# Editing an antibody against a DUF3168 domain-containing protein

The target was a DUF3168 domain-containing protein from Burkholderiales.

Target sequence: MANSAEAIVFAALKSLVPNSDGTFRVYPDVAPAGVARPYITYQAVGGPSPNYLNNTVDLQNARMQVNVWADSRSVANSIMQAAIAALAGPAIKATTIGAPVSTYEADTKLYGSREDFSIWFYP

Starting antibody Fv, numbered sequentially along each chain: VH: QVQLVQSGAEVKKPGASVKVSCKAFGYTFTDSYMHWVRQAPGQGLEWVGWIVPDDGDTRYAQKFQGRVTMTRDTSISTAYMELSRLRSDDTAVYYCARTEDPLASDIPSWGQGTMVTVSS VL: DIQMTQSPSSVSASVGDRVTIACQASQYISNLLNWYQQRPGKAPQLLIYKASTLESGVPSRFSGSGSGTDFTLTINSLQPEDFATYYCQQLFGLTWTFGGGTKLEIK

The two are predicted to dock like this:
């Protein structure tokens, strides 16, 4: 079962970017070279440290950054809205941190949409 | 086995309200979404909205905003849809439908439908 | 809202024919699309989910394809029990939208 914020993000978003072979284009940190578009990356970007809270390991929080990469602005936006619905919805109840930020990668000609989520979980 | 059992047919006059119930069996009622869909005679399927039984959160299709209220009673695993200020074009079969996962599980379970007739 | 345009609205066909029904979404919906069969007086029955995966017990003469915005249901070698109305449904995000339906009638 999911016991990390990373696992929660993967499970929630994988169906947005499926491959025909049953795998998914959701990757920690960086996508493999040559990956098909669209795809999603995610990474931890901070959050409260349980070590400073005297090792209370029951309920924890992570700030997770989600990036959607696509060949068009409209596809990137559509996927990000679905990602927000999945993560901030009733199953996970993540909190968005700010509005999505539009980005563009000139070298790959990819449109990006970036959003941070505050996610609560039990390790 | 998931089973959704709806309340019986209703006949109403324009301007009245109707409340349809959907009792759930065979799964944990609070771990899902309950959707409502209607179908006017001879017409297609039209989504009305959903409720999350765990916390009562709702979302309604814009067409029904302000006239529909979805509620639930978790102690008897029952969802409700109330439609107010009824018009003759609200005559339809109203279905409840359950899903576990808003994005990944695409296998809804459907109730048997409740015919609501609005006639003057 | 995501609009689903389904075509044709009706089709007449004979037992043994091949029939193709199309749905087009107004925006990207990944593969989050279901196909339903509905017989008169009955609730819709799921045939295909995730665009191409057959529900348990659905005959292999049904197949689905597509992703993104353009989707197809194909019925190979129609049987008498296949004469019904078919609907597509998108599940992208937290809302549902249905196609207008395709009534499949015996010729």
């Amino acid at each position: 079962m999911a016991n990390s914020a990373e696992a929660i993000v993967f499970a929630a978003l994988k169906s947005l970017v499926p491959n025909s072979d049953g795998t998914f284009r959701v990757y920690p940190d960086v996508a493999p070279a040559g990956v098909a578009r669209p795809y999603i990356t995610y990474q931890a970007v901070g959050g409260p440290s349980p070590n400073y809270l005297n090792n209370t390991v029951d309920l924890q929080n992570a700030r997770m950054q989600v990036n959607v990469w696509a060949d068009s602005r409209s596809v990137a936006n559509s996927i990000m809205q679905a990602a927000i619905a999945a993560l901030a919805g009733p199953a996970i109840k993540a909190t968005t941190i700010g509005a999505p930020v539009s980005t563009y990668e000139a070298d790959t000609k990819l449109y990006g949409s970036r959003e941070d989520f505050s996610i609560w979980f039990y390790p | 086995q998931v089973q959704l059992v709806q309340s019986g047919a209703e006949v109403k006059k324009p301007g009245a309200s109707v409340k349809v119930s959907c009792k759930a069996f065979g799964y944990t009622f609070t771990d899902s979404y309950m959707h409502w869909v209607r179908q006017a005679p001879g017409q297609g399927l039209e989504w009305v909205g959903w409720i999350v039984p765990d916390d009562g959160d709702t979302r309604y299709a814009q067409k029904f905003q302000g006239r529909v209220t979805m509620t639930r009673d978790t102690s008897i695993s029952t969802a409700y849809m109330e439609l107010s200020r009824l018009r003759s074009d609200d005559t339809a079969v109203y279905y409840c439908a359950r899903t576990e996962d808003p994005l990944a599980s695409d296998i809804p379970s459907w109730g048997q439908g409740t015919m609501v007739t609005v006639s003057s | 809202d995501i609009q689903m345009t389904q075509s044709p609205s009706s089709v007449s066909a004979s037992v043994g024919d091949r029939v193709t029904i199309a749905c087009q979404a107004s925006q990207y919906i990944s593969n989050l699309l279901n196909w339903y069969q509905q017989r008169p007086g009955k609730a819709p029955q799921l045939l295909i989910y995730k665009a191409s995966t057959l529900e348990s017990g659905v005959p292999s003469r049904f197949s689905g394809s597509g992703s993104g915005t353009d989707f197809t249901l194909t019925i190979n070698s129609l049987q008498p029990e296949d004469f019904a109305t078919y609907y597509c449904q998108q599940l992208f995000g937290l809302t549902w939208t249905f196609g207008g339906g395709t009534k499949l009638e015996i010729k």

All structures and binding effects here were computed, and none has been tested by experiment.

## 1. Light S30V and light L91I

Here was the call for light S30V with light L91I: predicted binding was down. Light S30, in CDR-L1, had hydrogen bonded to the backbone of target S15 and L16. Valine still rested against target L16 and reached P18, but it had no hydroxyl to make those bonds. Nearby light Y28 also lost its hydrogen bond to the target L16 backbone.

Light position 91 made no consistent target contact with either side chain. That made S30V the likelier cause, although the edits were not tested apart. The starting design remained the baseline.

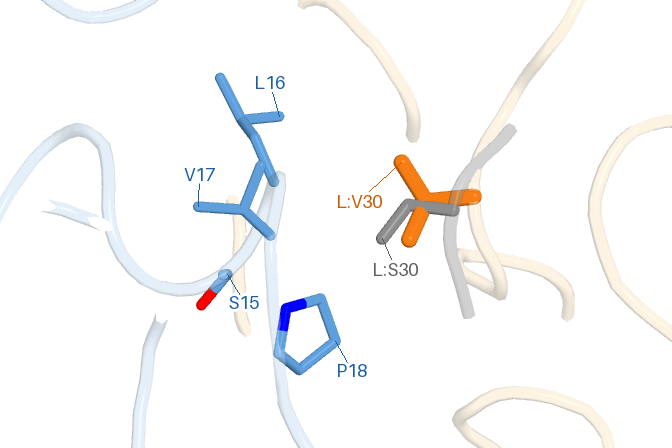
Light S30V beside target S15, L16, V17 and P18, with the old side chain in gray, the new one in orange and target residues in blue. Throughout, dashed lines are the polar contacts of just the one model drawn; only those that persist from model to model count as bonds in the text.

## 2. Heavy A104T

Next, heavy A104T was examined, and modeled binding was essentially unaffected. The alanine, in CDR-H3, had made no lasting contact with the target, and threonine only grazed target S15. Light F92 picked up a contact with target I79, but these additions brought no clear benefit, and the edit was not kept.

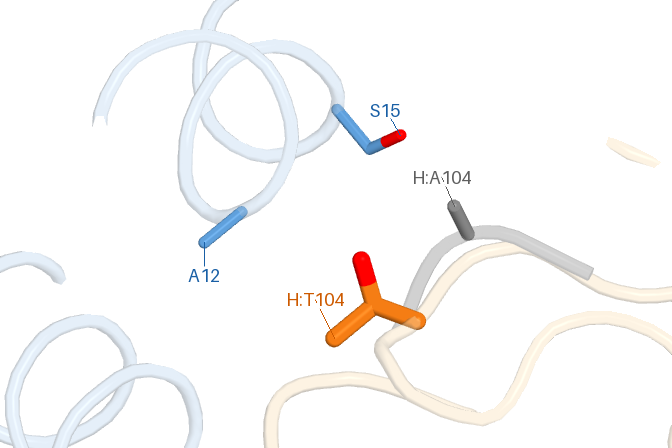
Heavy A104T near target A12 and S15.

## 3. Light Y28H

The short version for light Y28H: likely much worse binding. This CDR-L1 tyrosine had lain against target P38, V75 and I79 and hydrogen bonded to the backbone of target L16. With histidine, the antibody could not be placed on the target with confidence. A smaller, more polar ring was probably a poor match for that hydrophobic patch, and the baseline kept its tyrosine.

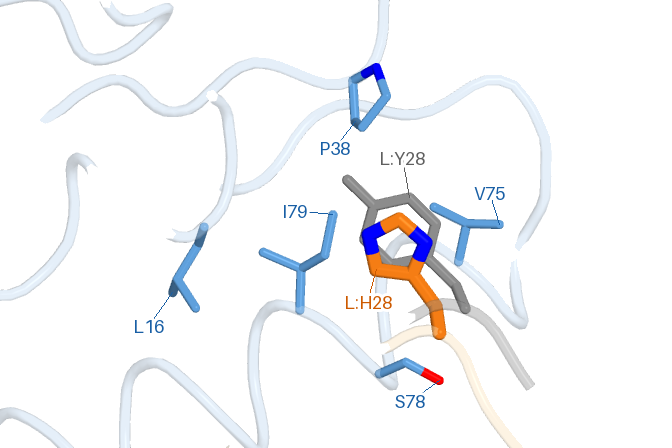
Light Y28H with target L16, P38, V75, S78 and I79.

## 4. Light S30F and light N31V

As a variant of the baseline, light S30F with light N31V was predicted to be a far weaker binder. Light S30 had bonded to the target backbone, while light N31 had only brushed target S15 and P18. The mutant gave no reliable bound structure. Phenylalanine plausibly crowded a spot suited to a small hydroxyl group, though the valine could also have contributed. Both edits were dropped.

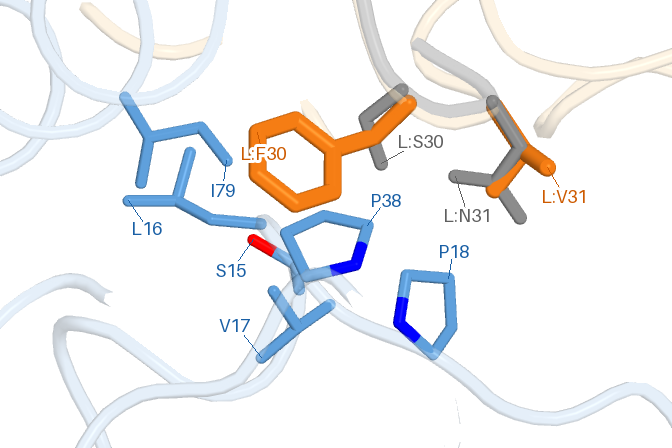
Light S30F and light N31V laid onto the baseline's pose, near target S15, L16, P18, P38 and I79.

## 5. Heavy Y33L

The call for heavy Y33L was that computed binding fell sharply. The tyrosine, in CDR-H1, had sat against P90 in a target loop, and the leucine mutant had no convincing binding arrangement. Aromatic rings stack well on proline, so losing that flat face may have mattered even though leucine is hydrophobic. The baseline stood.

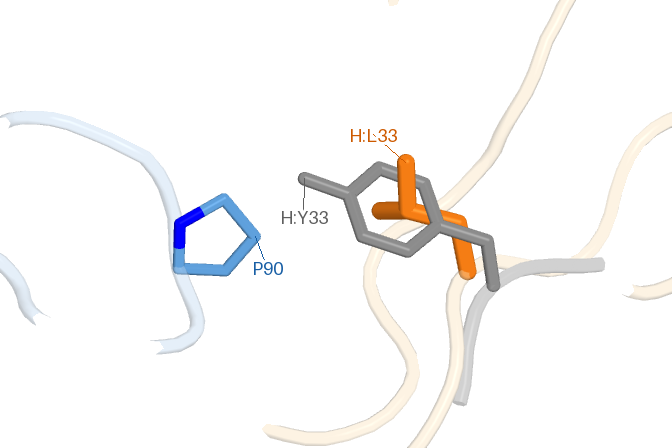
Heavy Y33L overlaid on the baseline's pose beside target P90.

## 6. Light F92W and light L94Y

When light F92W and light L94Y were examined together, predicted binding was greatly diminished. Both positions lay in CDR-L3, facing helical parts of the target. Light F92 had nestled against target L16, S78 and A82, and light L94 against target A85.

The mutant's placement was too uncertain to show new contacts. Both edits added bulk where the antibody already met small side chains, so crowding was a reasonable guess, but neither could be blamed alone. Neither was kept.

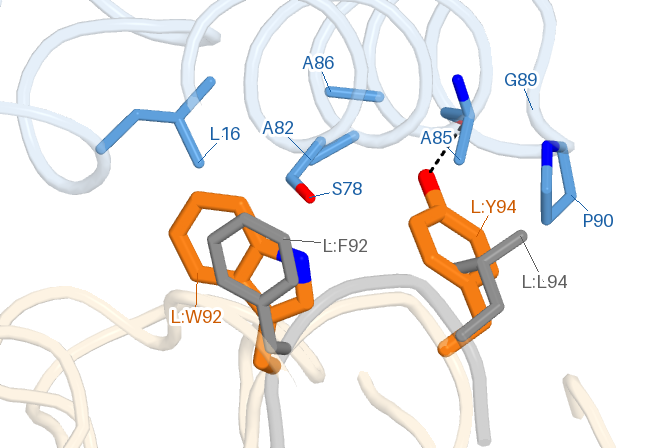
Light F92W and light L94Y with target L16, S78, A82, A85 and P90.

## 7. Heavy S105Y and heavy P108L

In short, heavy S105Y with heavy P108L meant likely better binding. Neither original CDR-H3 residue had held a steady target contact. The longer tyrosine reached target S15, while the leucine stayed out of contact. Elsewhere, light F92 gained target I79, light Y28 lost its backbone hydrogen bond, and light S30 lost both its bond to target S15 and its packing against target L16.

The tyrosine's added contact surface may have outweighed those losses, but replacing a proline could also have let the loop settle differently. Both edits went into the new baseline.

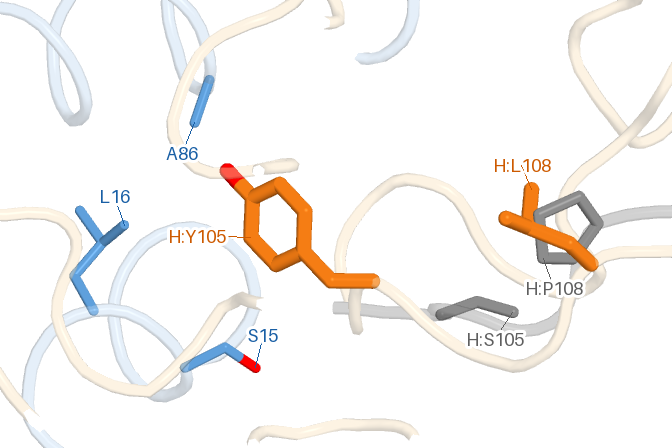
Heavy S105Y and heavy P108L with target S15, L16 and A86.

## 8. Light L94D

Compared with the new baseline, light L94D was a weaker binder in the prediction. Aspartate still touched target A85, as leucine had, but it put a charge beside a methyl group that could not compensate for the loss of surrounding water. That probably explained the decline, which came even though light Y28 and S30 recovered backbone hydrogen bonds and light Y28 gained contact with target P38. Leucine stayed.

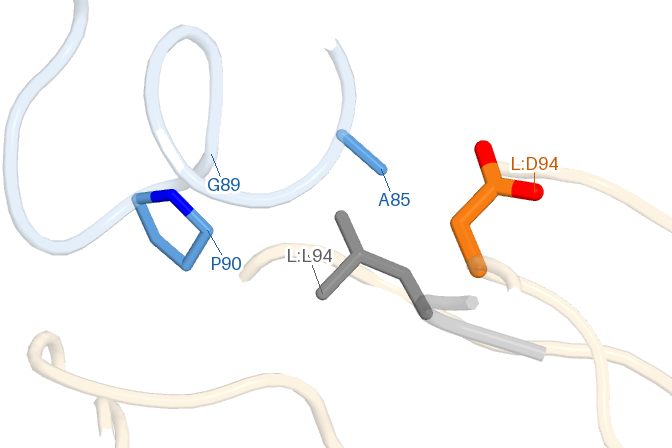
Light L94D near target A85, G89 and P90.

## 9. Heavy D57I and light N31S

Here was the call for heavy D57I with light N31S: expected binding was far down. Heavy D57, in CDR-H2, had only skimmed target P90, and light N31 had been just as loosely involved with target S15 and P18. Yet the mutant yielded no trustworthy complex. Such faint contacts did not explain so large a loss or show which edit caused it. The baseline was unchanged.

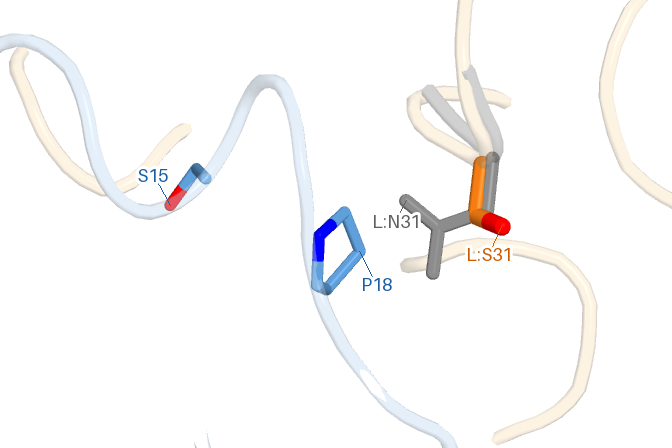
Light N31S beside target S15 and P18.

## 10. Heavy P102F

Heavy P102F was examined next, and it enhanced predicted binding. The CDR-H3 proline had made no stable target contact, whereas phenylalanine lay against target P90 and A91. Its ring probably helped by covering more of this nonpolar stretch of loop.

Light Y28 also gained contact with target P38, and light S30 regained its bond to target S15 and its packing against L16. Heavy W50 lost a contact with target P90, and heavy D55 lost its salt bridge to target K93, which suggested that the charge pair was dispensable. The edit joined the baseline.

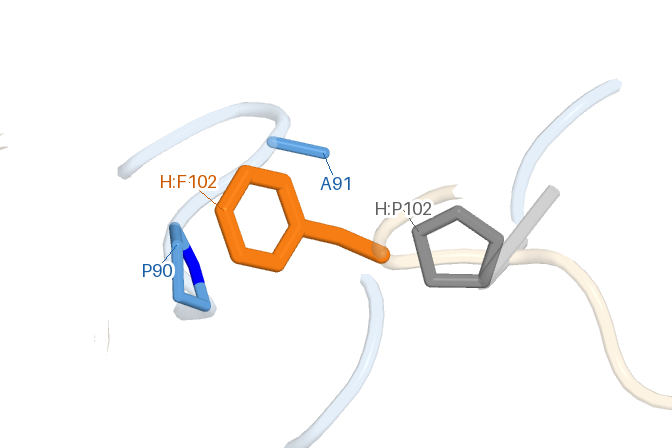
Heavy P102F with target P90 and A91.

## 11. Light L94D on the updated baseline

The short version for light L94D, now alongside heavy F102: likely far worse binding. Leucine had again been resting on target A85, but this time the aspartate mutant could not be positioned reliably. The penalty in both backgrounds supported the idea that a charge did not suit this spot, although the contacts did not reveal why it was larger here. The edit was discarded.

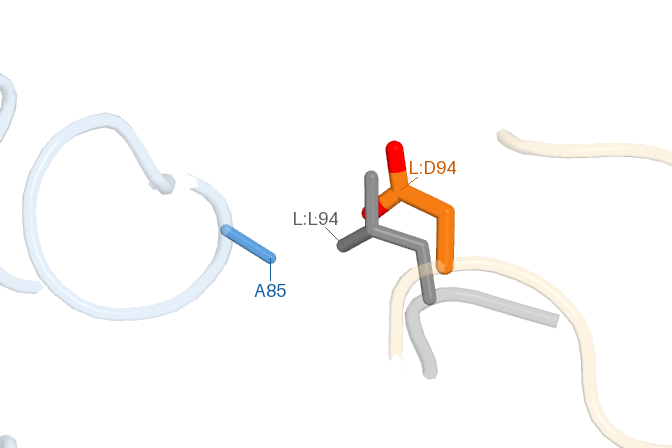
Light L94D laid onto the baseline's pose beside target A85.

## 12. Heavy V52A and heavy F102H

As a variant of the baseline, heavy V52A with heavy F102H was modeled as a much weaker binder. Shortening the CDR-H2 valine removed its contact with target P90. Histidine at heavy position 102 kept target A91 but also let go of P90, and heavy L103 lost target A86 and A91.

New contacts did not make up the difference: heavy Y33 met target G89, heavy Y105 met target A86, and heavy D54 formed a salt bridge with target K93. Thinner hydrophobic cover around target P90 was the likely problem, with each edit's share unknown. Neither was carried forward.

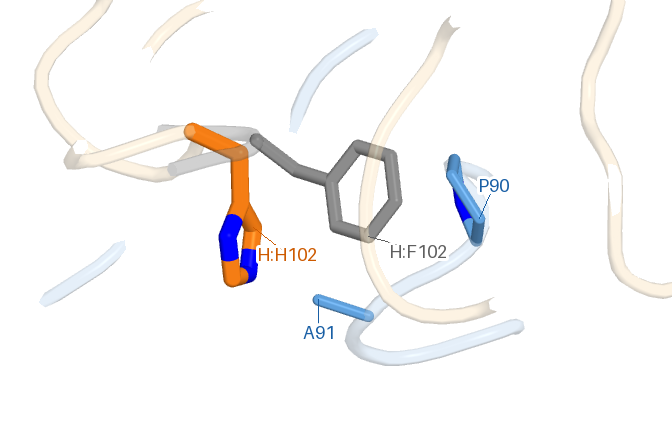
Heavy F102H beside target P90 and A91.

## 13. Light S30N

For light S30N, the call was a steep drop in predicted binding. Serine had been hydrogen bonding to the backbone of target S15 and L16 while tucked against L16. Asparagine can form hydrogen bonds too, yet no dependable bound structure emerged. Polarity alone seemed insufficient, perhaps because the longer amide could not reproduce serine's geometry. Serine was retained.

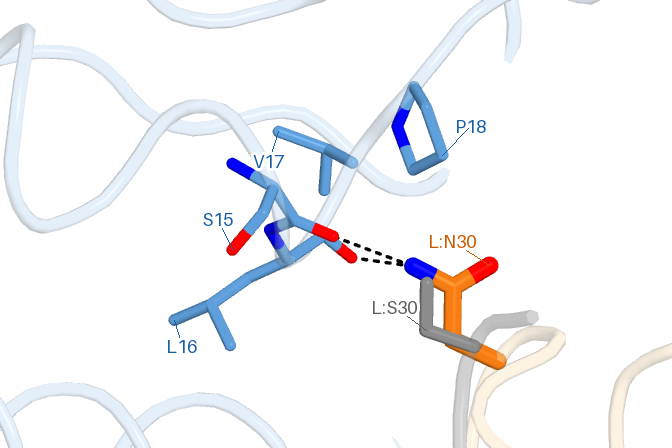
Light S30N with target S15, L16, V17 and P18.

## 14. Light S30Y

When light S30Y was examined, computed binding was severely diminished. Tyrosine kept a hydroxyl, but at the far end of a ring, probably too distant to replace serine's bonds to target S15 and L16. The mutant's position on the target was uncertain, and the baseline held.

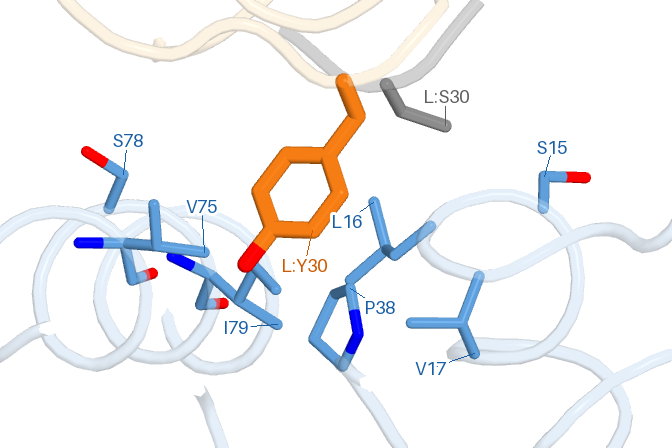
Light S30Y overlaid on the baseline's pose, with target S15, L16, P38, V75 and I79.

## 15. Light S30R

In brief, light S30R meant likely much worse binding. Arginine put a long, charged side chain where serine had fitted against the target backbone, and no credible complex resulted. The edit was rejected. Every replacement tried here was larger than serine and every such mutant fared worse, which suggested a tight space suited to a short hydrogen-bonding group.

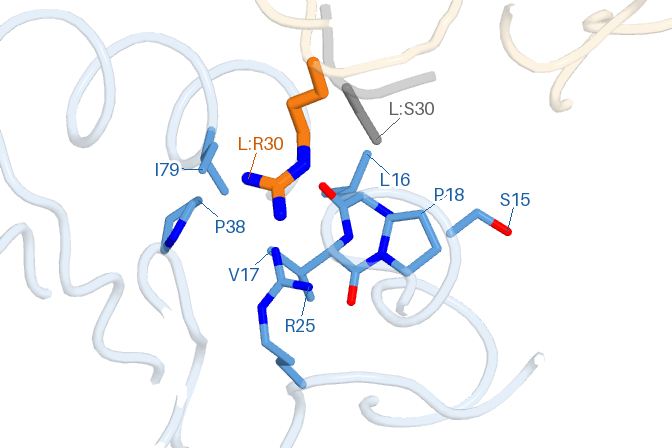
Light S30R laid onto the baseline's pose, near target S15, L16, P18 and R25.

## The final design

The best design was mutant 10, carrying heavy P102F, S105Y and P108L, all in CDR-H3, with the light chain unchanged. It was predicted to bind far better than the starting antibody, and its interface was modeled with confidence.

Final sequence: VH: QVQLVQSGAEVKKPGASVKVSCKAFGYTFTDSYMHWVRQAPGQGLEWVGWIVPDDGDTRYAQKFQGRVTMTRDTSISTAYMELSRLRSDDTAVYYCARTEDFLAYDILSWGQGTMVTVSS VL: DIQMTQSPSSVSASVGDRVTIACQASQYISNLLNWYQQRPGKAPQLLIYKASTLESGVPSRFSGSGSGTDFTLTINSLQPEDFATYYCQQLFGLTWTFGGGTKLEIK

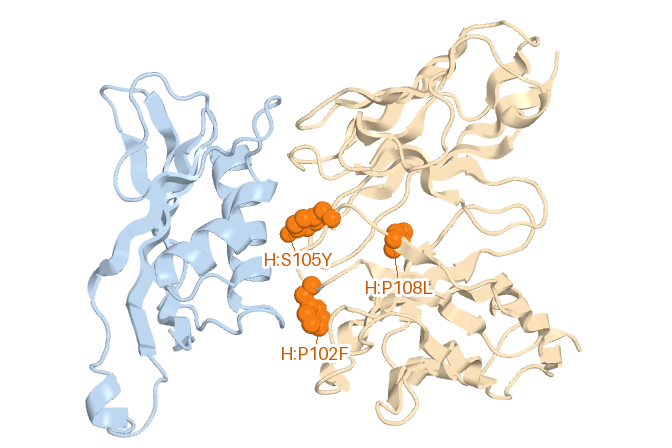
The whole final complex, with the target in pale blue, the antibody in pale orange and the side chains changed by heavy P102F, S105Y and P108L as orange spheres.

## What this target wants from a binder

On the heavy chain, the predictions favored aromatic and hydrophobic cover for the target loop at P90 and A91. Heavy Y33, V52 and F102 gathered around target P90, while heavy L103 met target A12, A86 and A91. Heavy Y105 extended the interface to target S15, though its benefit was seen only together with heavy L108.

On the light chain, they favored a tyrosine at position 28 against target P38, V75 and I79, and a small serine at position 30 bonded to the backbone of target S15 and L16. Nonpolar light F92 and L94 covered the target's helical surface from S78 to A85. Light Q27 added a hydrogen bond to target S78 but was never varied.

The predictions argued against larger residues at light position 30, a negative charge at light position 94, and enlarging light positions 92 and 94 together. They also disfavored histidine at light position 28 and leucine at heavy position 33. Close nonpolar packing around target P90 appeared to count for more than a salt bridge to target K93.